# A nanobody against an insect immunoglobulin V-set domain

The starting design is a 126-residue nanobody that lies across the strands and neighbouring loops of its target, an immunoglobulin V-set domain-containing protein from Endopterygota.

Starting design: QVQLVESGGGLVQPGGSLRLSCAASGSIAIVIVSGWYRQAPGKQRELVAHIDIEGTIEYADSVKGRFTISRDNAKNTVYLQMNSLKPEDTAVYYCNELFLLRRGDSGPYPRQEDSWGQGTQVTVSS

Target: MIVSYVSWIRHRDIHILTVGSYTYTSDQRFQANHHPETDEWTLQIKWAQKRDAGIYECQISTQPVRSYFVSLNVVGKYPKHEQQMCI

The two are predicted to dock like this:
Amino acid sequence: MIVSYVSWIRHRDIHILTVGSYTYTSDQRFQANHHPETDEWTLQIKWAQKRDAGIYECQISTQPVRSYFVSLNVVGKYPKHEQQMCI
Amino acid sequence: QVQLVESGGGLVQPGGSLRLSCAASGSIAIVIVSGWYRQAPGKQRELVAHIDIEGTIEYADSVKGRFTISRDNAKNTVYLQMNSLKPEDTAVYYCNELFLLRRGDSGPYPRQEDSWGQGTQVTVSS
């Protein structure tokens, strides 16, 4: 059984954020978590700010690669933790 | 394009050892996970071992304690040390890597790709 790995990409600047659980970007607020029981991946963004709003892509290591796009909206006056789920 | 070249397979007696190597060539920016798979005649391909970018390792239950996966990032090579071999380990062994390609000097191209080796036969027989 091949284990699926997810990469998260920020589409504002086409920047790779995470590769599997590894945070590739220098912005350490981004963290990807794998939930082994459900094989789900989430992207956590600590202290998300209005500039973080936009489209994020999760790429899944299927054959062929599958992509899902999620929109992050940041509302409110103060930064807060946000989490997005891929599948 | 990334090519995986396997070596180290062969015929060995029960209880023997073999070391498989899988060398990757091409412009790889990041290796996400490297793994060894095997397929015996009439069976589905199964995971033997994999090691990811953070060094997390998983083994199939049938090989735990006998096989060791490791990766030399400088040589772009993944290894499978196979000890205490049994006839049931007889199979074609394939390496597989999931990676991101280098985009010149701009860092990784943001699309995951994988590649398979051609396979190497391991036969354990007296």

All structures and binding effects here are computed, not measured, and may be mistaken. Numbering runs sequentially along each chain and follows no antibody scheme.

The binder's CDR1 and CDR2 gather around target Y5, V19, Y22 and Y24, while its framework Y37 rests against target I2. CDR3 covers target I14 and I16, reaches S7 and S61, and forms backbone hydrogen bonds with target Q59.

## CDR2 and the target's tyrosines

What happens when D52V replaces a charged CDR2 residue with a small hydrophobic one? Computed binding goes up. The aspartate hydrogen-bonds to target Y5, whereas valine only rests against it. CDR3 also shifts: binder P108 leaves target I16 and Y24, binder Y109 meets target H11 and I14, and binder P110 reaches target I9. The old bond may not repay the cost of partly burying a charge. This variant becomes the working design.

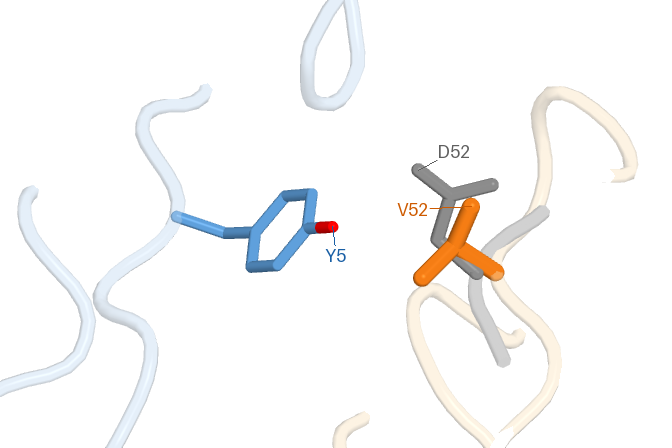
D52V beside target Y5, with the old side chain in gray, the new one in orange and target residues in blue. Only one of the repeated predictions is pictured each time, with dashes for its possible hydrogen bonds; some don't hold up in repeat predictions, and the text doesn't count them.

Next door, how does I53M fare? It comes out behind in the prediction. The binder's isoleucine sits against target V19 and Y22, but the methionine cannot be placed reliably, so its contacts offer no explanation. I53 stays.

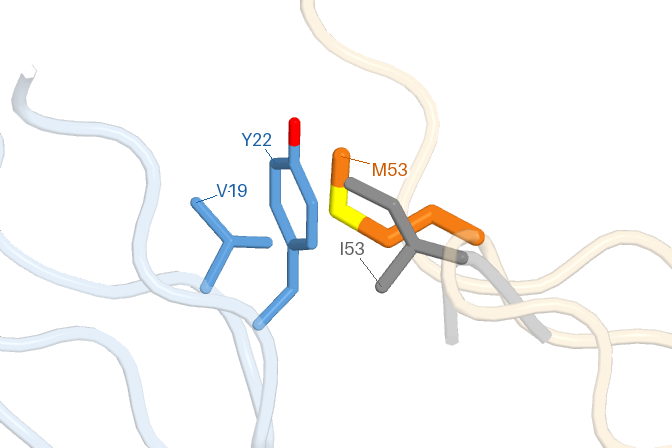
I53M with target V19 and Y22.

## CDR3 on the target's strands

What does an aromatic ring do in place of a polar amide, as in Q112F? Predicted affinity is much higher. Glutamine's side chain hydrogen-bonds to target S7 and the backbone of Y5 and Q59. Phenylalanine gives up those bonds, keeps the backbone bond to target Q59, and spreads over target Y5, V6, S7, Q59, I60 and S61.

Even polar residues offer backbone and carbon atoms for a ring to lie on, which probably accounts for the gain. Elsewhere, binder L47 meets target I2 and binder E54 bonds to target Y5, while binder D114 loses its bond to target Q63. The swap is kept.

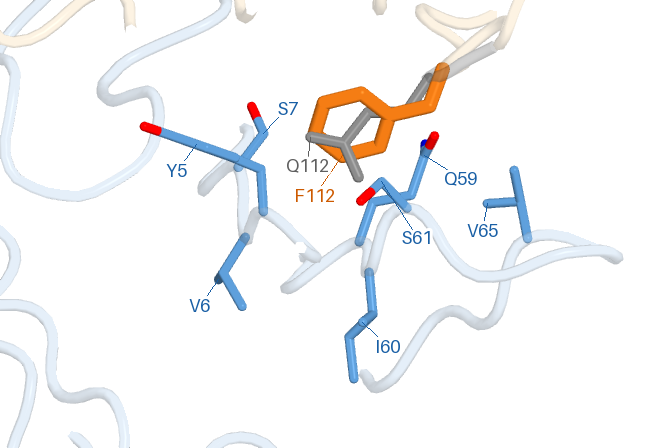
Q112F with target Y5, V6, S7, Q59, I60, S61 and V65.

## Around target Y5

Does removing another CDR2 charge, with E54L, help or hurt? The swap is predicted to be harmful. Glutamate hydrogen-bonds to target Y5; leucine cannot, and leans on target Y22 instead. Binder Y37 and L47 also lose target I2. This acid seems to earn its place through its bond, and it remains.

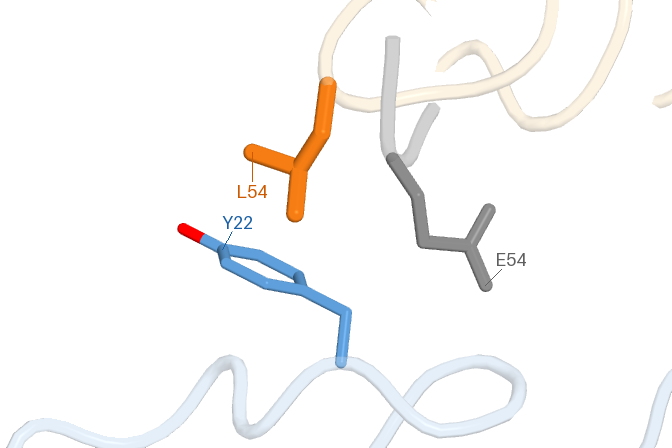
E54L near target Y22, with the old binder laid onto the new pose.

And if V52Y puts a large ring in CDR2? This is expected to be a much weaker binder. Valine by now only grazes target Y5, while tyrosine lies against both V3 and Y5 of the target. Binder Y109 gains hydrogen bonds to target H11 and E57, but binder Y37 and L47 come off target I2. The bulk may disturb how the nanobody sits, so valine stays.

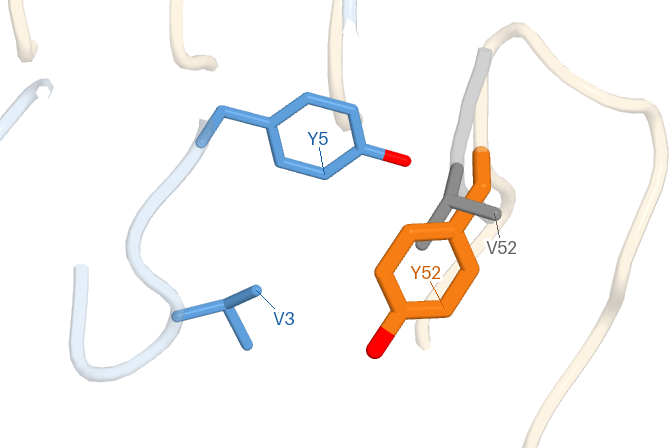
V52Y with target V3 and Y5.

## CDR3 and the target's N-terminal stretch

What follows when F112I trades the ring for a branched hydrophobic side chain? Computed binding goes down sharply. Isoleucine holds the backbone bond to target Q59 and reaches target V65, but loses target Y5, V6 and I60. The framework's hold on target I2 goes too. Hydrophobicity alone appears insufficient, and F112 is retained.

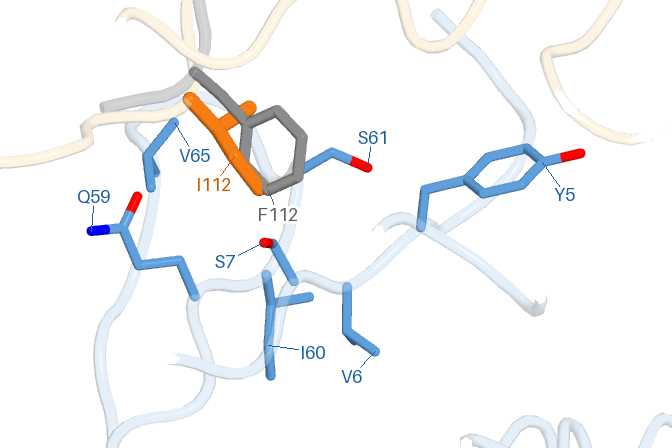
F112I among target Y5, V6, S7, Q59, I60, S61 and V65.

At the base of CDR3, what does E97Y change? It comes out ahead in the prediction. Glutamate and tyrosine each merely brush target M1, so the contacts do not explain the gain. Y97 joins V52 and F112 in the working design.

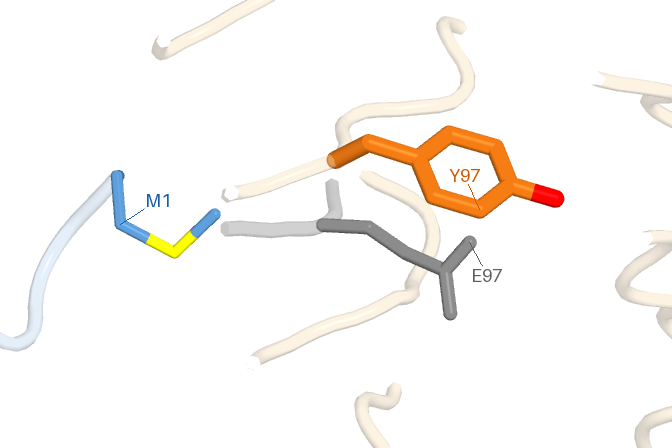
E97Y beside target M1.

With binder Y97 in place, what if F112Q restores the original glutamine? Predicted affinity is far lower. Glutamine hydrogen-bonds to the backbone of target Q59 and touches target S61, but gives up the ring's contacts with target Y5, V6, S7 and I60. Binder E54 also loses its bond to target Y5. Broad coverage again seems to matter most, and the ring stays.

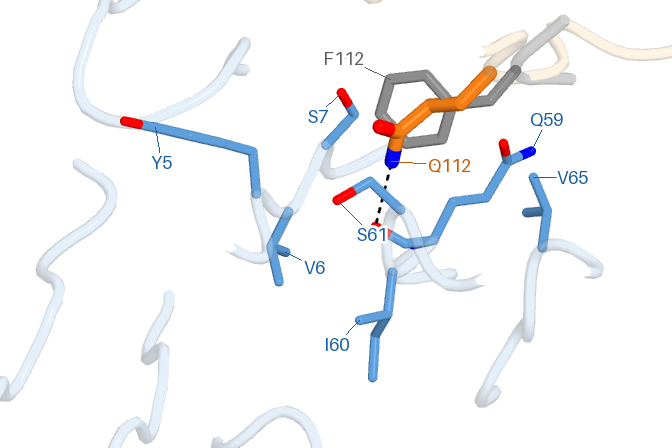
F112Q with target Y5, V6, S7, Q59, I60, S61 and V65.

## The surface from target Y5 to Y24

How does the interface take a charge reversal, E54R? The step is predicted to be very harmful. Like leucine, arginine trades the hydrogen bond to target Y5 for contact with target Y22, and binder Y37 and L47 let go of target I2. Both swaps suggest that an acceptor for the hydroxyl of target Y5 is valuable here. E54 is kept.

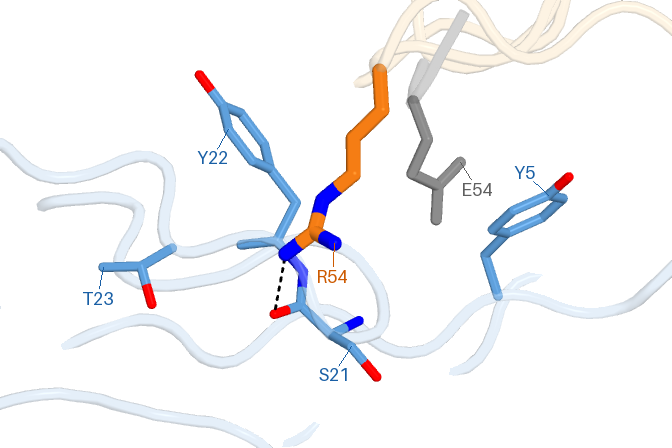
E54R with target Y5, S21, Y22 and T23.

What comes of lengthening a CDR1 side chain with V33M? Computed binding drops steeply. Valine nestles against target M1 and Y5, whereas methionine only skims target I2 and V3. Binder I30, L47 and I53 lose contacts as well. The short, branched shape probably fits this space more closely, and V33 remains.

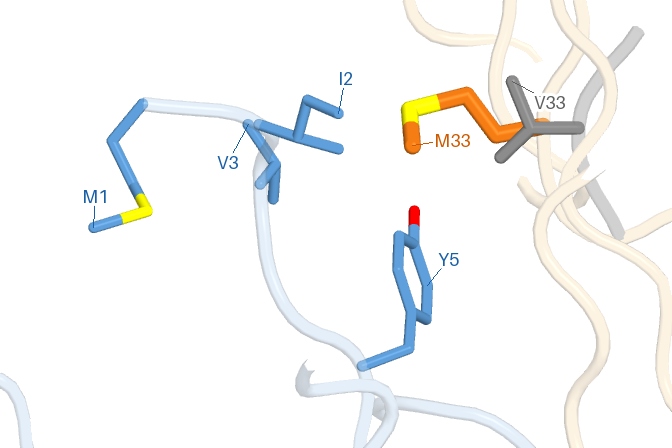
V33M with target M1, I2, V3 and Y5.

In CDR3, what is the effect of L100Y? The variant falls far behind in the prediction. Both side chains touch target I16, and tyrosine adds a hydrogen bond to target S7. However, binder Y37 loses its bond to the backbone of target I2, and binder E54 its bond to target Y5. The local gain may be outweighed by that disruption, so leucine stays.

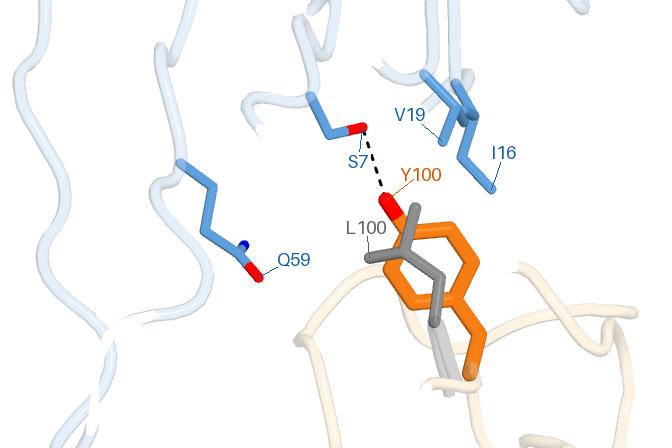
L100Y with target S7, I16, V19 and Q59.

Suppose I30H brings a polar ring into CDR1: which way does binding move? Predicted affinity is much lower. Isoleucine lies against target I16 and Y24. Histidine hydrogen-bonds to that tyrosine but leaves I16, and the bond from binder E54 to target Y5 disappears. An added polar bond seems a poor exchange for the aliphatic fit, and the swap is dropped.

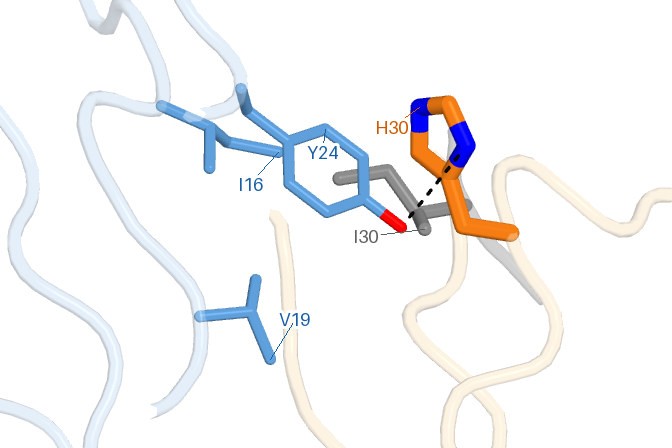
I30H with target I16, V19 and Y24.

What about a larger ring there, with I30Y? This too is expected to be a far weaker binder. Tyrosine keeps both target I16 and Y24, but contacts shift elsewhere: binder Y37 loses its bond to target I2, binder L47 leaves that residue, and binder I53 leaves target V19. Either ring may unsettle the surrounding interface, so I30 stays.

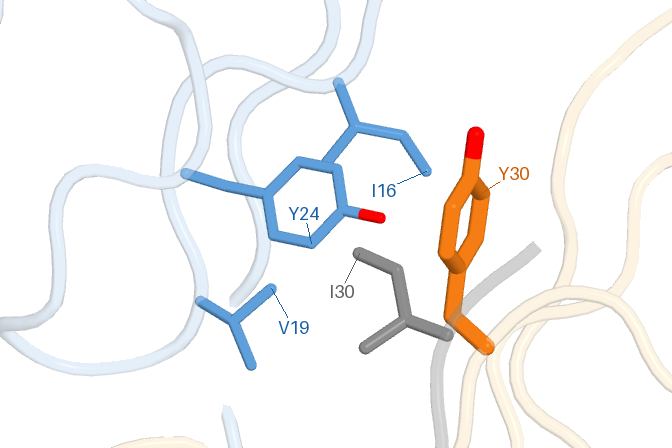
I30Y beside target I16, V19 and Y24.

## The CDR2 backbone

What does constraining the backbone with V52P do? Computed binding goes down. Proline, like valine, hardly reaches target Y5, yet binder I53 loses target V19 and binder E54 loses its bond to target Y5. Proline plausibly bends the loop that presents these neighbours, and it is not carried forward.

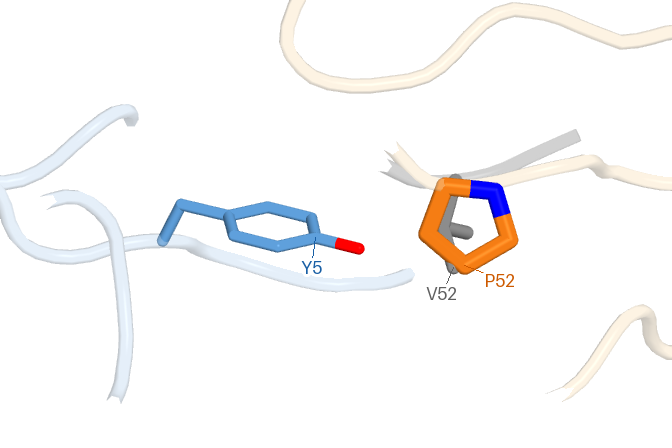
V52P beside target Y5.

And loosening the backbone with V52G? That step is also predicted to be harmful. Glycine makes no lasting contact with the target, and binder I30, L47 and I53 lose target I16, I2 and V19, respectively. Since aspartate, tyrosine, proline and glycine all trail valine, its role may be to support the loop with a compact, uncharged side chain. V52 stays.

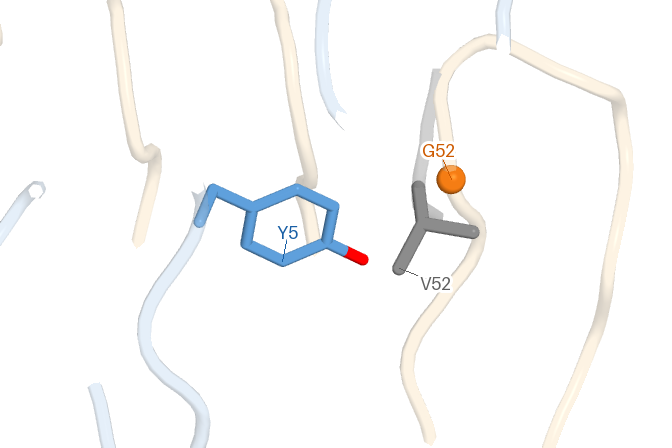
V52G beside target Y5.

## CDR3 and CDR1 across the sheet

How does Y109R fare, exchanging an aromatic ring for a positive charge? It comes out behind in the prediction. Tyrosine rests on target H11 and I14; arginine leaves them for a salt bridge with target E57. Water competes for charged groups, so the bridge may be worth less than the ring's packing. Y109 is retained.

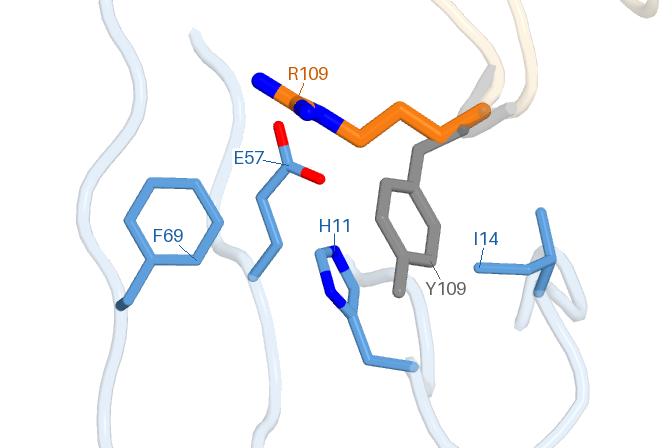
Y109R with target H11, I14, E57 and F69.

What does F112I do now that the working design carries Y97? Once more, predicted affinity is far lower. Isoleucine keeps the backbone bond and touches target Q59, S61 and V65, but loses target Y5, V6, S7 and I60. It apparently cannot span the neighbouring strands as the ring does, and F112 stays.

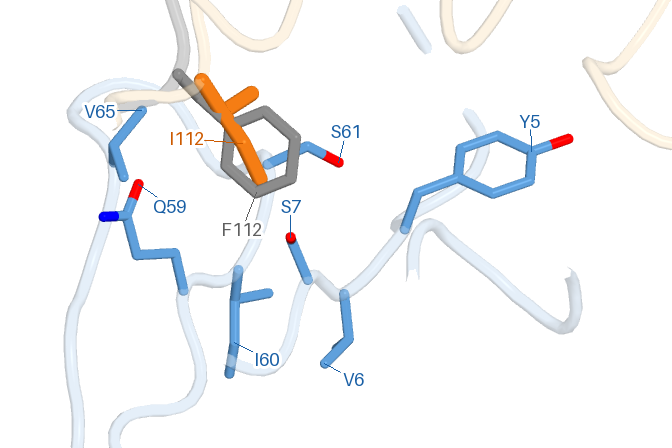
F112I with target Y5, V6, S7, Q59, I60, S61 and V65.

What happens when I32W places the largest side chain in CDR1? The swap is predicted to be very harmful. Isoleucine fits against target Y5 and V19, while tryptophan's position is too uncertain to interpret. Crowding is possible, but only a guess. I32 remains.

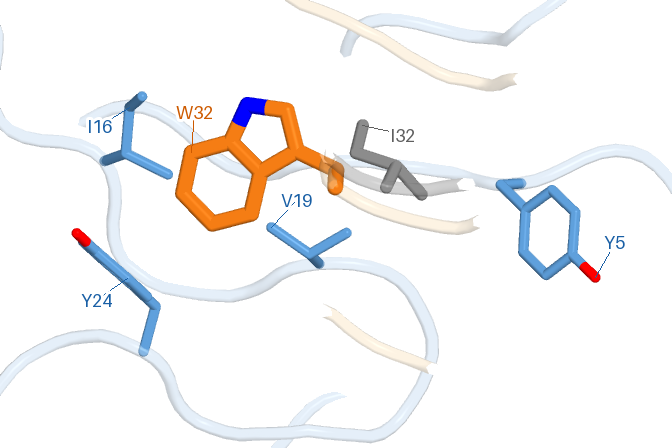
I32W with target Y5, I16, V19 and Y24.

## What this target wants

The best design overall carries D52V, E97Y and Q112F. It is expected to be a much stronger binder than the starting design, and its interface is modelled with confidence.

Final design: QVQLVESGGGLVQPGGSLRLSCAASGSIAIVIVSGWYRQAPGKQRELVAHIVIEGTIEYADSVKGRFTISRDNAKNTVYLQMNSLKPEDTAVYYCNYLFLLRRGDSGPYPRFEDSWGQGTQVTVSS

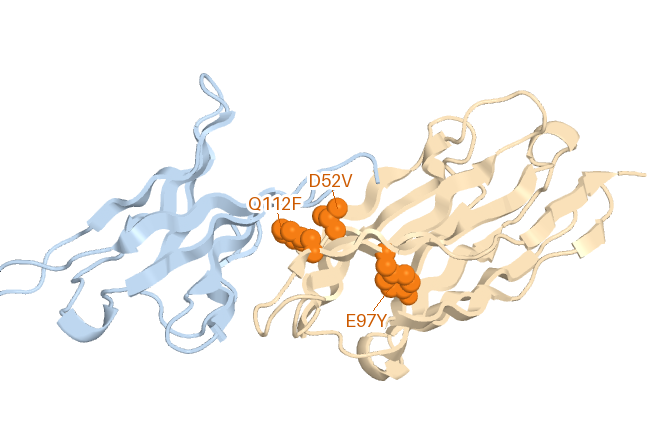
The whole final complex, with the target in pale blue, the binder in pale orange and the side chains changed by D52V, E97Y and Q112F as orange spheres.

Above all, the predictions favor a flat aromatic ring at binder position 112, spanning target Y5 to S7 and Q59 to S61; glutamine and isoleucine both fall well short. Binder F112 and P110 also make backbone hydrogen bonds to target Q59, and tyrosine at binder 109 covers target H11 and I14.

Around target Y5, I16, V19, Y22 and Y24, they favor branched aliphatic side chains: binder I30, I32, V33, I53 and L100. Binder position 52 does best with a compact valine, and position 54 with a glutamate that bonds to target Y5. Tyrosine is preferred to glutamate at binder 97 for no evident reason. The framework contributes too, with binder Y37 and L47 resting on target I2, contacts that many unfavorable swaps disturb.

The predictions argue against rings at binder positions 30, 32, 52 and 100, methionine at 33 or 53, aspartate, proline or glycine at 52, leucine or arginine at 54, and arginine at 109. On this surface, they favor preserving a close overall fit over adding a hydrogen bond or salt bridge that displaces existing contacts.